Replacements in a minibinder against glucose-1-phosphate thymidylyltransferase

Target, glucose-1-phosphate thymidylyltransferase: MKGIVLAGGSGTRLYPITKGVSKQLVPIYDKPMVYYPISVLMLAGIKEILIITTPEDQSSFQRLLGDGSELGIRFEYVVQPSPDGLAQAFILGRDFLAGDDACLVLGDNIYYGHGIPQLLANAVLNVKNESKATVFGYHVNDPERYGVAEFDASGTVISLEEKPKSPKSNYAVTGLYFYPSDVVDMACQVKPSGRGELEITTLNQMYLDQGRLKVELLGRGYAWLDTGTHESLLEASQYIETIEKRQGLKVACLEEIAYEMGYINKDQLLALAEPLLKNQYGQYLVKRAKEGRKL

Starting binder: SHETDFYLDLFYEMIGNGAPPEVLSLYRRLLVRFLRATMPPSDDLEDMLDEVTDAVEDEDFDRAEAILRDFFSR

Co-folded model of the target and the binder:
Amino acid sequence: MKGIVLAGGSGTRLYPITKGVSKQLVPIYDKPMVYYPISVLMLAGIKEILIITTPEDQSSFQRLLGDGSELGIRFEYVVQPSPDGLAQAFILGRDFLAGDDACLVLGDNIYYGHGIPQLLANAVLNVKNESKATVFGYHVNDPERYGVAEFDASGTVISLEEKPKSPKSNYAVTGLYFYPSDVVDMACQVKPSGRGELEITTLNQMYLDQGRLKVELLGRGYAWLDTGTHESLLEASQYIETIEKRQGLKVACLEEIAYEMGYINKDQLLALAEPLLKNQYGQYLVKRAKEGRKL
Amino acid sequence: SHETDFYLDLFYEMIGNGAPPEVLSLYRRLLVRFLRATMPPSDDLEDMLDEVTDAVEDEDFDRAEAILRDFFSR
Repeated sequence: MKGIVLAGGSGTRLYPITKGVSKQLVPIYDKPMVYYPISVLMLAGIKEILIITTPEDQSSFQRLLGDGSELGIRFEYVVQPSPDGLAQAFILGRDFLAGDDACLVLGDNIYYGHGIPQLLANAVLNVKNESKATVFGYHVNDPERYGVAEFDASGTVISLEEKPKSPKSNYAVTGLYFYPSDVVDMACQVKPSGRGELEITTLNQMYLDQGRLKVELLGRGYAWLDTGTHESLLEASQYIETIEKRQGLKVACLEEIAYEMGYINKDQLLALAEPLLKNQYGQYLVKRAKEGRKL
Repeated sequence: SHETDFYLDLFYEMIGNGAPPEVLSLYRRLLVRFLRATMPPSDDLEDMLDEVTDAVEDEDFDRAEAILRDFFSR
């Protein structure tokens, strides 16, 4: 399975940030925002990751992330020339995916919760063993902002609606999507919406119509942080700070995850810590290396 | 660190490109939190962060840039 981070699109920029500052590049507490969705892909066992950016931002993402080799993974980069919708990610990623199963995550989506590795492992198995797309529902107060999933009495998904005026549920479909290897062919069949975009909800509806869509619910023990406003962005940064200080454990520490997942060994983790030993981040990595892998 | 250099350069670019004051104020709040979390604790660090905060609140972005460049240049 290969991963795609979509860090393009016009709707995710902090207004009035001008001349190429993408929201996904700003820090959320002690690390870049884009580390959080990358961490989800890495925890799912994904080692090949495509970063889709705007034309203006690609060089900044390359400076920040490099080629991923120090983390035992591989980053590739593609430009999204215009904001033609989320389903375009699979069309742009066709050559990168090369017929593999795919996971798409939005570059501004921040997840926290116990059981995330098990949730991700289940989604990978739904795709691999059942050829079913898997997406995630989260209970929100403002479902009209999102794609909305409706369920029957048995808990089976029965409808999807993009930004409904009268939502049929409070379950928003989050920006994390697992798809079988036919996703590129399915995405090529998506017609532009009334907004002129290749909508991800249309792609998900196509899988639903085939009986090949699962919607897994993120329970109350999970956080899906809003970054859509200046206020919510600062609240997300404060939320991560509170959790990390309380637990003494980092969220989305890519070096730690690479070590825990076995992508790098202890000596490689210590090498990553070496230029950082004067700060708490590097001292944390040394502590984790000394403690060993914990899962 | 690599991330520290990246975030400093990003702030300098935003100032040089004439980013709106509310954007620079938001980014400064994120940057100060990042630097406090990732740098070795010191009185010099806290003094620098306070001076940067004051400069940005006064909309004196050239002064904010100069304070940061001086602190990280030794």

All structures and binding effects described here are model predictions, and experiments might show otherwise.

1. Binder Pro40, a loop residue resting against target Lys278, is changed to Tyr. This is expected to hurt greatly, and the parent sequence is kept. The candidate has no reliable placement on the target, so its contacts offer no explanation. Proline's rigid backbone may help shape this loop.

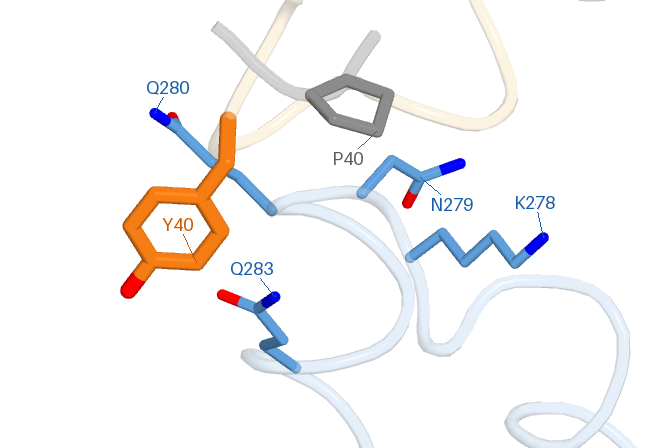
Pro40 to Tyr, overlaid on the parent pose near target Lys278, Asn279 and Gln280, with the old side chain gray, the new one orange and target residues blue. Dashes in these pictures mark polar contacts in a single prediction; only those that persist from model to model count as bonds in the text.

2. The replacement is Glu3 to Asn in the binder's first helix, where Glu3 hydrogen-bonds to target Tyr35. The candidate is expected to be a much stronger binder and becomes the parent sequence. Asn3 only grazes target Pro32, Tyr35 and Leu64, while binder Asp9 gains a salt bridge to target Arg63. A shorter, neutral side chain may suit these largely nonpolar neighbors better than a carboxylate.

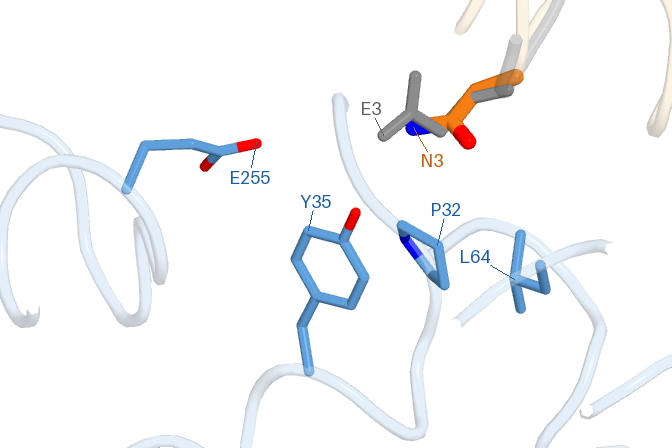
Glu3 to Asn, with target Pro32, Tyr35 and Leu64.

3. This candidate combines Ser1 to Val with Leu30 to Val. Ser1 brushes target Leu276 and Asn279, and Leu30, in the second helix, lies against target Val26, Pro27 and Leu234. The pair is expected to hurt and is dropped. Val1 forms a backbone hydrogen bond with target Arg63, Val30 reaches only Pro27, and the binder shifts, with its Glu13 replacing Asp9 as the partner of Arg63. Reduced hydrophobic packing at position 30 is a plausible cause, though neither replacement is tested alone.

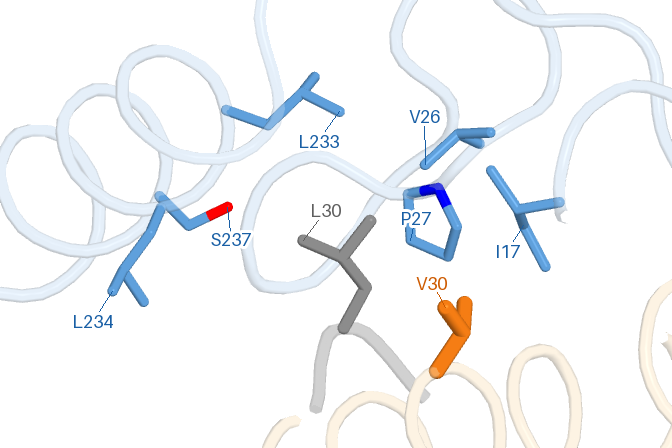
Leu30 to Val, with target Val26, Pro27, Leu233 and Leu234.

4. Binder Leu10, which touches target Val21, becomes Glu. A much weaker binder is expected, so the parent sequence stands. No dependable pose emerges. The likely cost is that of burying a negative charge beside a hydrophobic side chain.

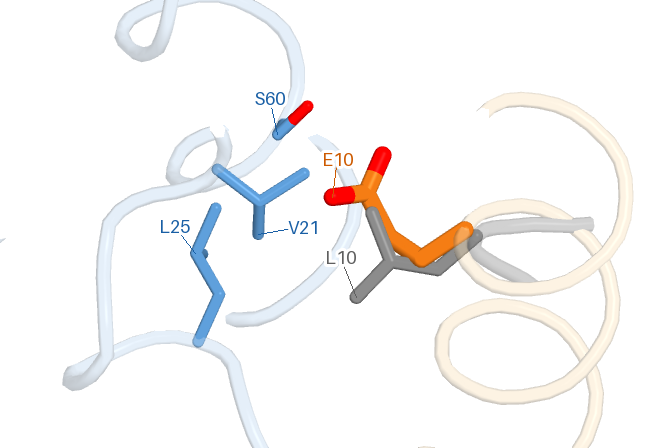
Leu10 to Glu, overlaid on the parent pose near target Val21, Leu25 and Ser60.

5. Phe34 to Ile and Ala37 to Arg are made together in the second helix. Phe34 covers target Pro27 and Asp30, and Ala37 meets target Tyr29 and Asp30. The combination is expected to hurt severely and is not retained. The binder's position becomes uncertain. Loss of the aromatic ring, crowding by the long arginine, or both could be responsible.

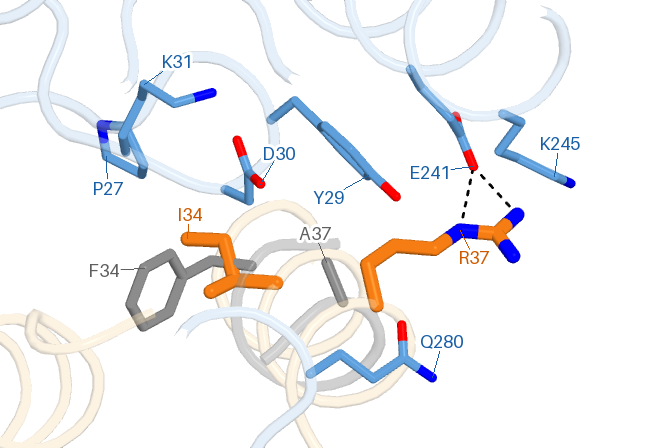
Phe34 to Ile and Ala37 to Arg, with target Pro27, Tyr29 and Asp30.

6. The replacements are Leu30 to Gly and Ala37 to Ile, at binder positions facing target Val26, Pro27 and Leu234, and target Tyr29 and Asp30, respectively. Expected to be a far weaker binder, the candidate is set aside. Ile37 keeps alanine's partners, but Gly30 makes no lasting contact, and the binder shifts, separating its Met14 from target Val21. Glycine removes hydrophobic bulk and tends to destabilize helices, making it the likelier cause, although Ile37 may contribute.

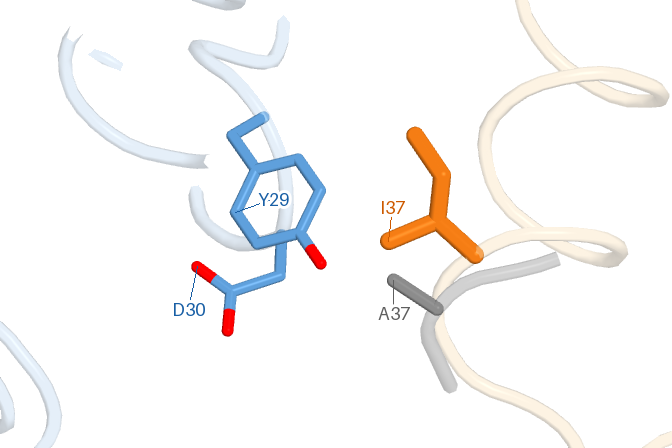
Ala37 to Ile, with target Tyr29 and Asp30.

7. Leu26 to Phe accompanies Phe34 to Arg. In the parent sequence, Leu26 sits against target His230 and Leu234, and Phe34 against target Pro27 and Asp30. These replacements are expected to hurt greatly, and neither is kept. No trustworthy pose is found. As in candidate 5, Phe34 is lost, which suggests that its ring matters, but both candidates carry a second change.

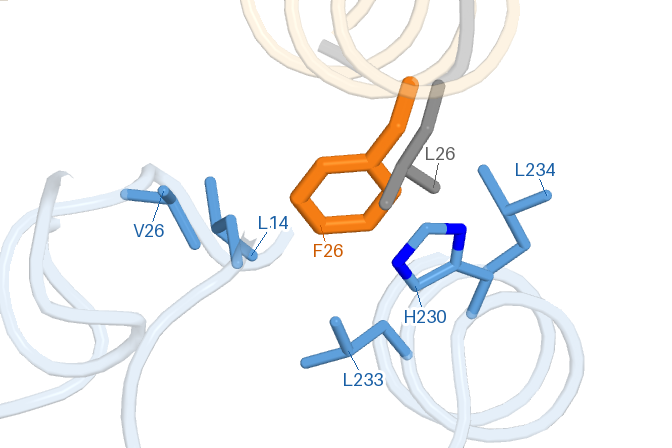
Leu26 to Phe, overlaid on the parent pose near target His230, Leu233 and Leu234.

8. Binder Val23, early in the second helix and in contact with target Leu14 and Tyr15, becomes Glu. This candidate is expected to be a weaker binder and does not displace the parent sequence. Glu23 lies against target Pro16 and Ile17 instead, and binder Ala19 and Pro20 lose touch with Tyr15. A carboxylate with no polar partner may be poorly accommodated there.

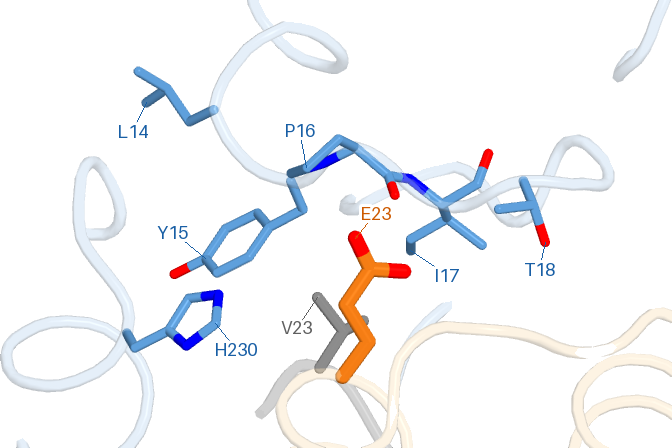
Val23 to Glu, with target Leu14, Tyr15, Pro16 and Ile17.

9. The replacement is Pro20 to Phe in the loop between the binder's first two helices, where Pro20 contacts target Tyr15. It is expected to hurt considerably and is discarded. Phe20 rests on target Pro16, an exchange that hardly explains so large an effect. Proline may be needed to set the turn into the second helix.

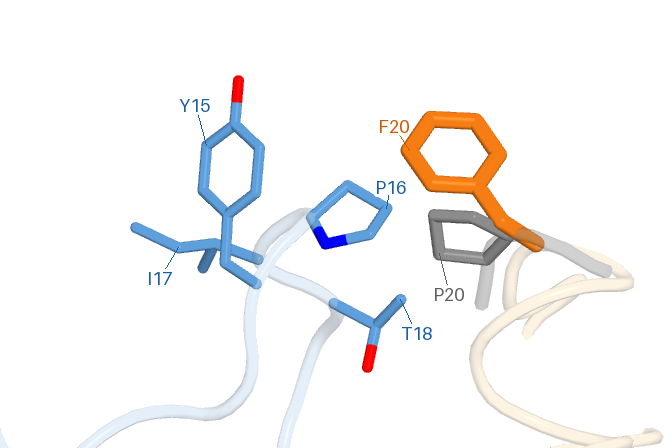
Pro20 to Phe, with target Tyr15 and Pro16.

10. Binder Arg33 is changed to Val. The arginine lies along target Tyr29 and Gln238, hydrogen-bonds to Ser237 and the Leu234 backbone, and forms a salt bridge with Glu241. Expected binding is essentially unchanged, and the parent sequence remains. Val33 retains only the Tyr29 contact. The polar network may add little overall, perhaps because water competes for the same groups.

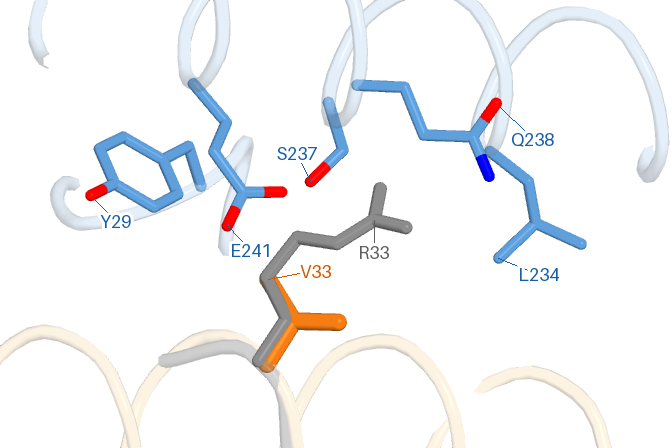
Arg33 to Val, with target Tyr29, Ser237, Gln238 and Glu241.

11. Tyr7 to Phe is paired with Val23 to Glu. Tyr7 hydrogen-bonds to the backbone of target Leu25 and nestles against Val26, Pro27 and Pro32, while Val23 touches target Leu14 and Tyr15. A stronger binder is expected, and both replacements enter the parent sequence. Phe7 keeps the ring contacts without the hydrogen bond, and Glu23 meets Tyr15 and bonds to target Thr18. Binder Asn3 and Thr38 also gain hydrogen bonds, to target Tyr35 and the Gln280 backbone respectively. Since Glu23 alone is expected to hurt, the benefit probably comes from removing a hydroxyl from a nonpolar site, or from the combination.

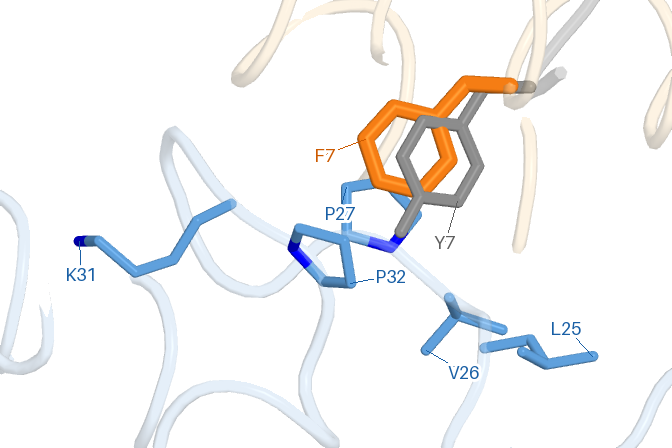
Tyr7 to Phe, with target Leu25, Val26, Pro27 and Pro32.

12. Binder Phe7, seated on target Val26, Pro27 and Pro32, is enlarged to Trp. The candidate is expected to be a much weaker binder, so Phe7 stays. Trp7 adds contact with target Leu25, but the Asn3 and Glu23 hydrogen bonds to the target disappear. The larger ring probably disturbs the fit around it.

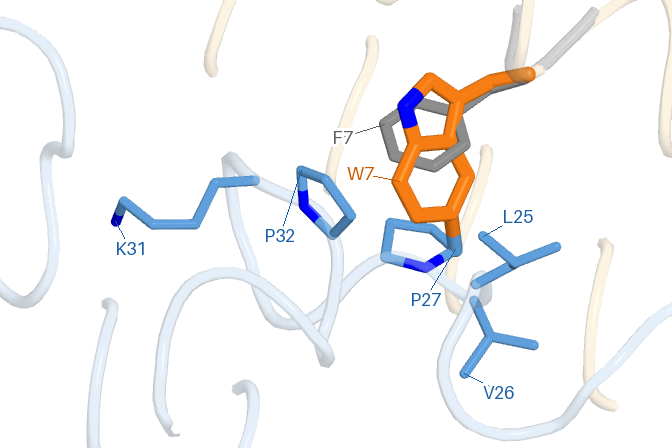
Phe7 to Trp, with target Leu25, Val26, Pro27 and Pro32.

13. Binder Leu10, now touching target Val21 and Leu25, becomes Gln. This is expected to help, and the candidate becomes the parent sequence. Gln10 preserves both contacts and hydrogen-bonds to the Leu25 backbone, which earlier bonded to binder Tyr7. Unlike glutamate, the neutral amide can donate a hydrogen bond and buries no charge, which may explain the contrast with candidate 4.

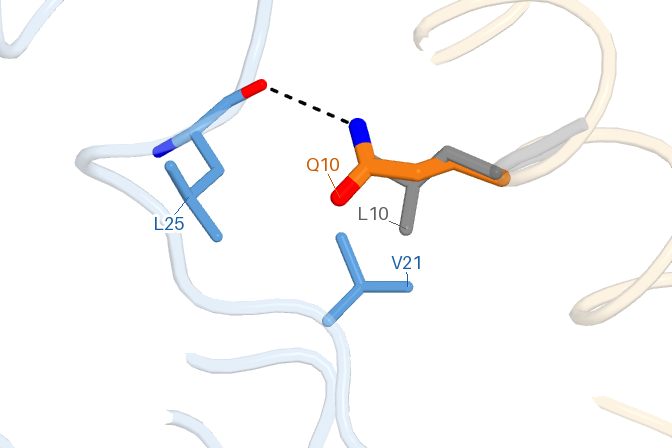
Leu10 to Gln, with target Val21 and Leu25.

14. The replacement is Thr38 to Asn, at the end of the second helix. Thr38 presses against target Asp30 and shares a backbone hydrogen bond with target Gln280. It is expected neither to help nor to hurt appreciably, and Thr38 is retained. Asn38 only skims target Asp30, Asn279, Gln280 and Tyr281, suggesting that close contact here is dispensable.

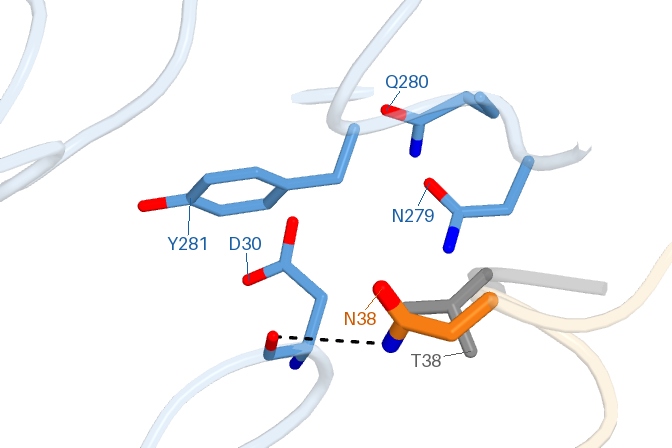
Thr38 to Asn, with target Asp30, Asn279, Gln280 and Tyr281.

The best design is candidate 13, which carries Glu3 to Asn, Tyr7 to Phe, Leu10 to Gln and Val23 to Glu. It has a confidently predicted interface and is expected to be a much stronger binder than the starting sequence.

Final binder: SHNTDFFLDQFYEMIGNGAPPEELSLYRRLLVRFLRATMPPSDDLEDMLDEVTDAVEDEDFDRAEAILRDFFSR

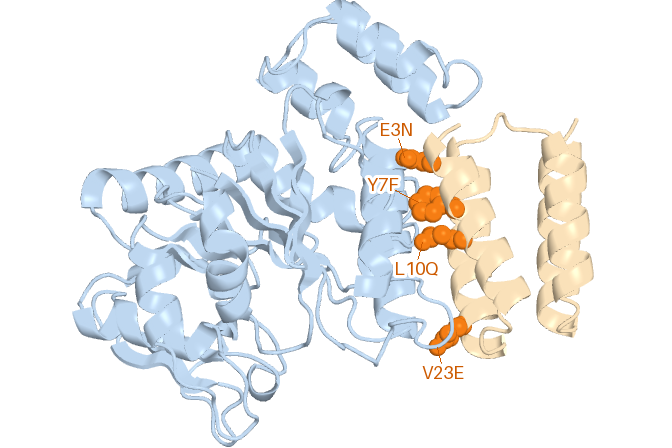
The final complex, with the target pale blue, the binder pale orange and side chains that differ from the start as orange spheres.

The predictions favor two helices with a hydrophobic center over target Val26 and Pro27. Binder position 7 prefers Phe, with Trp apparently too large. Leu26, Leu30 and Phe34 extend this surface toward target Leu234 and Asp30 and are best kept, as is the small Ala37, although all four are tested only in paired replacements. Neutral amides are favored at position 3, near target Tyr35, and at position 10, where Gln reaches the Leu25 backbone. Positions 33 and 38 tolerate the alternatives tried. The predictions argue against Glu at 3 or 10, Glu23 without Phe7, smaller side chains at 30, and aromatic rings in place of Pro20 or Pro40.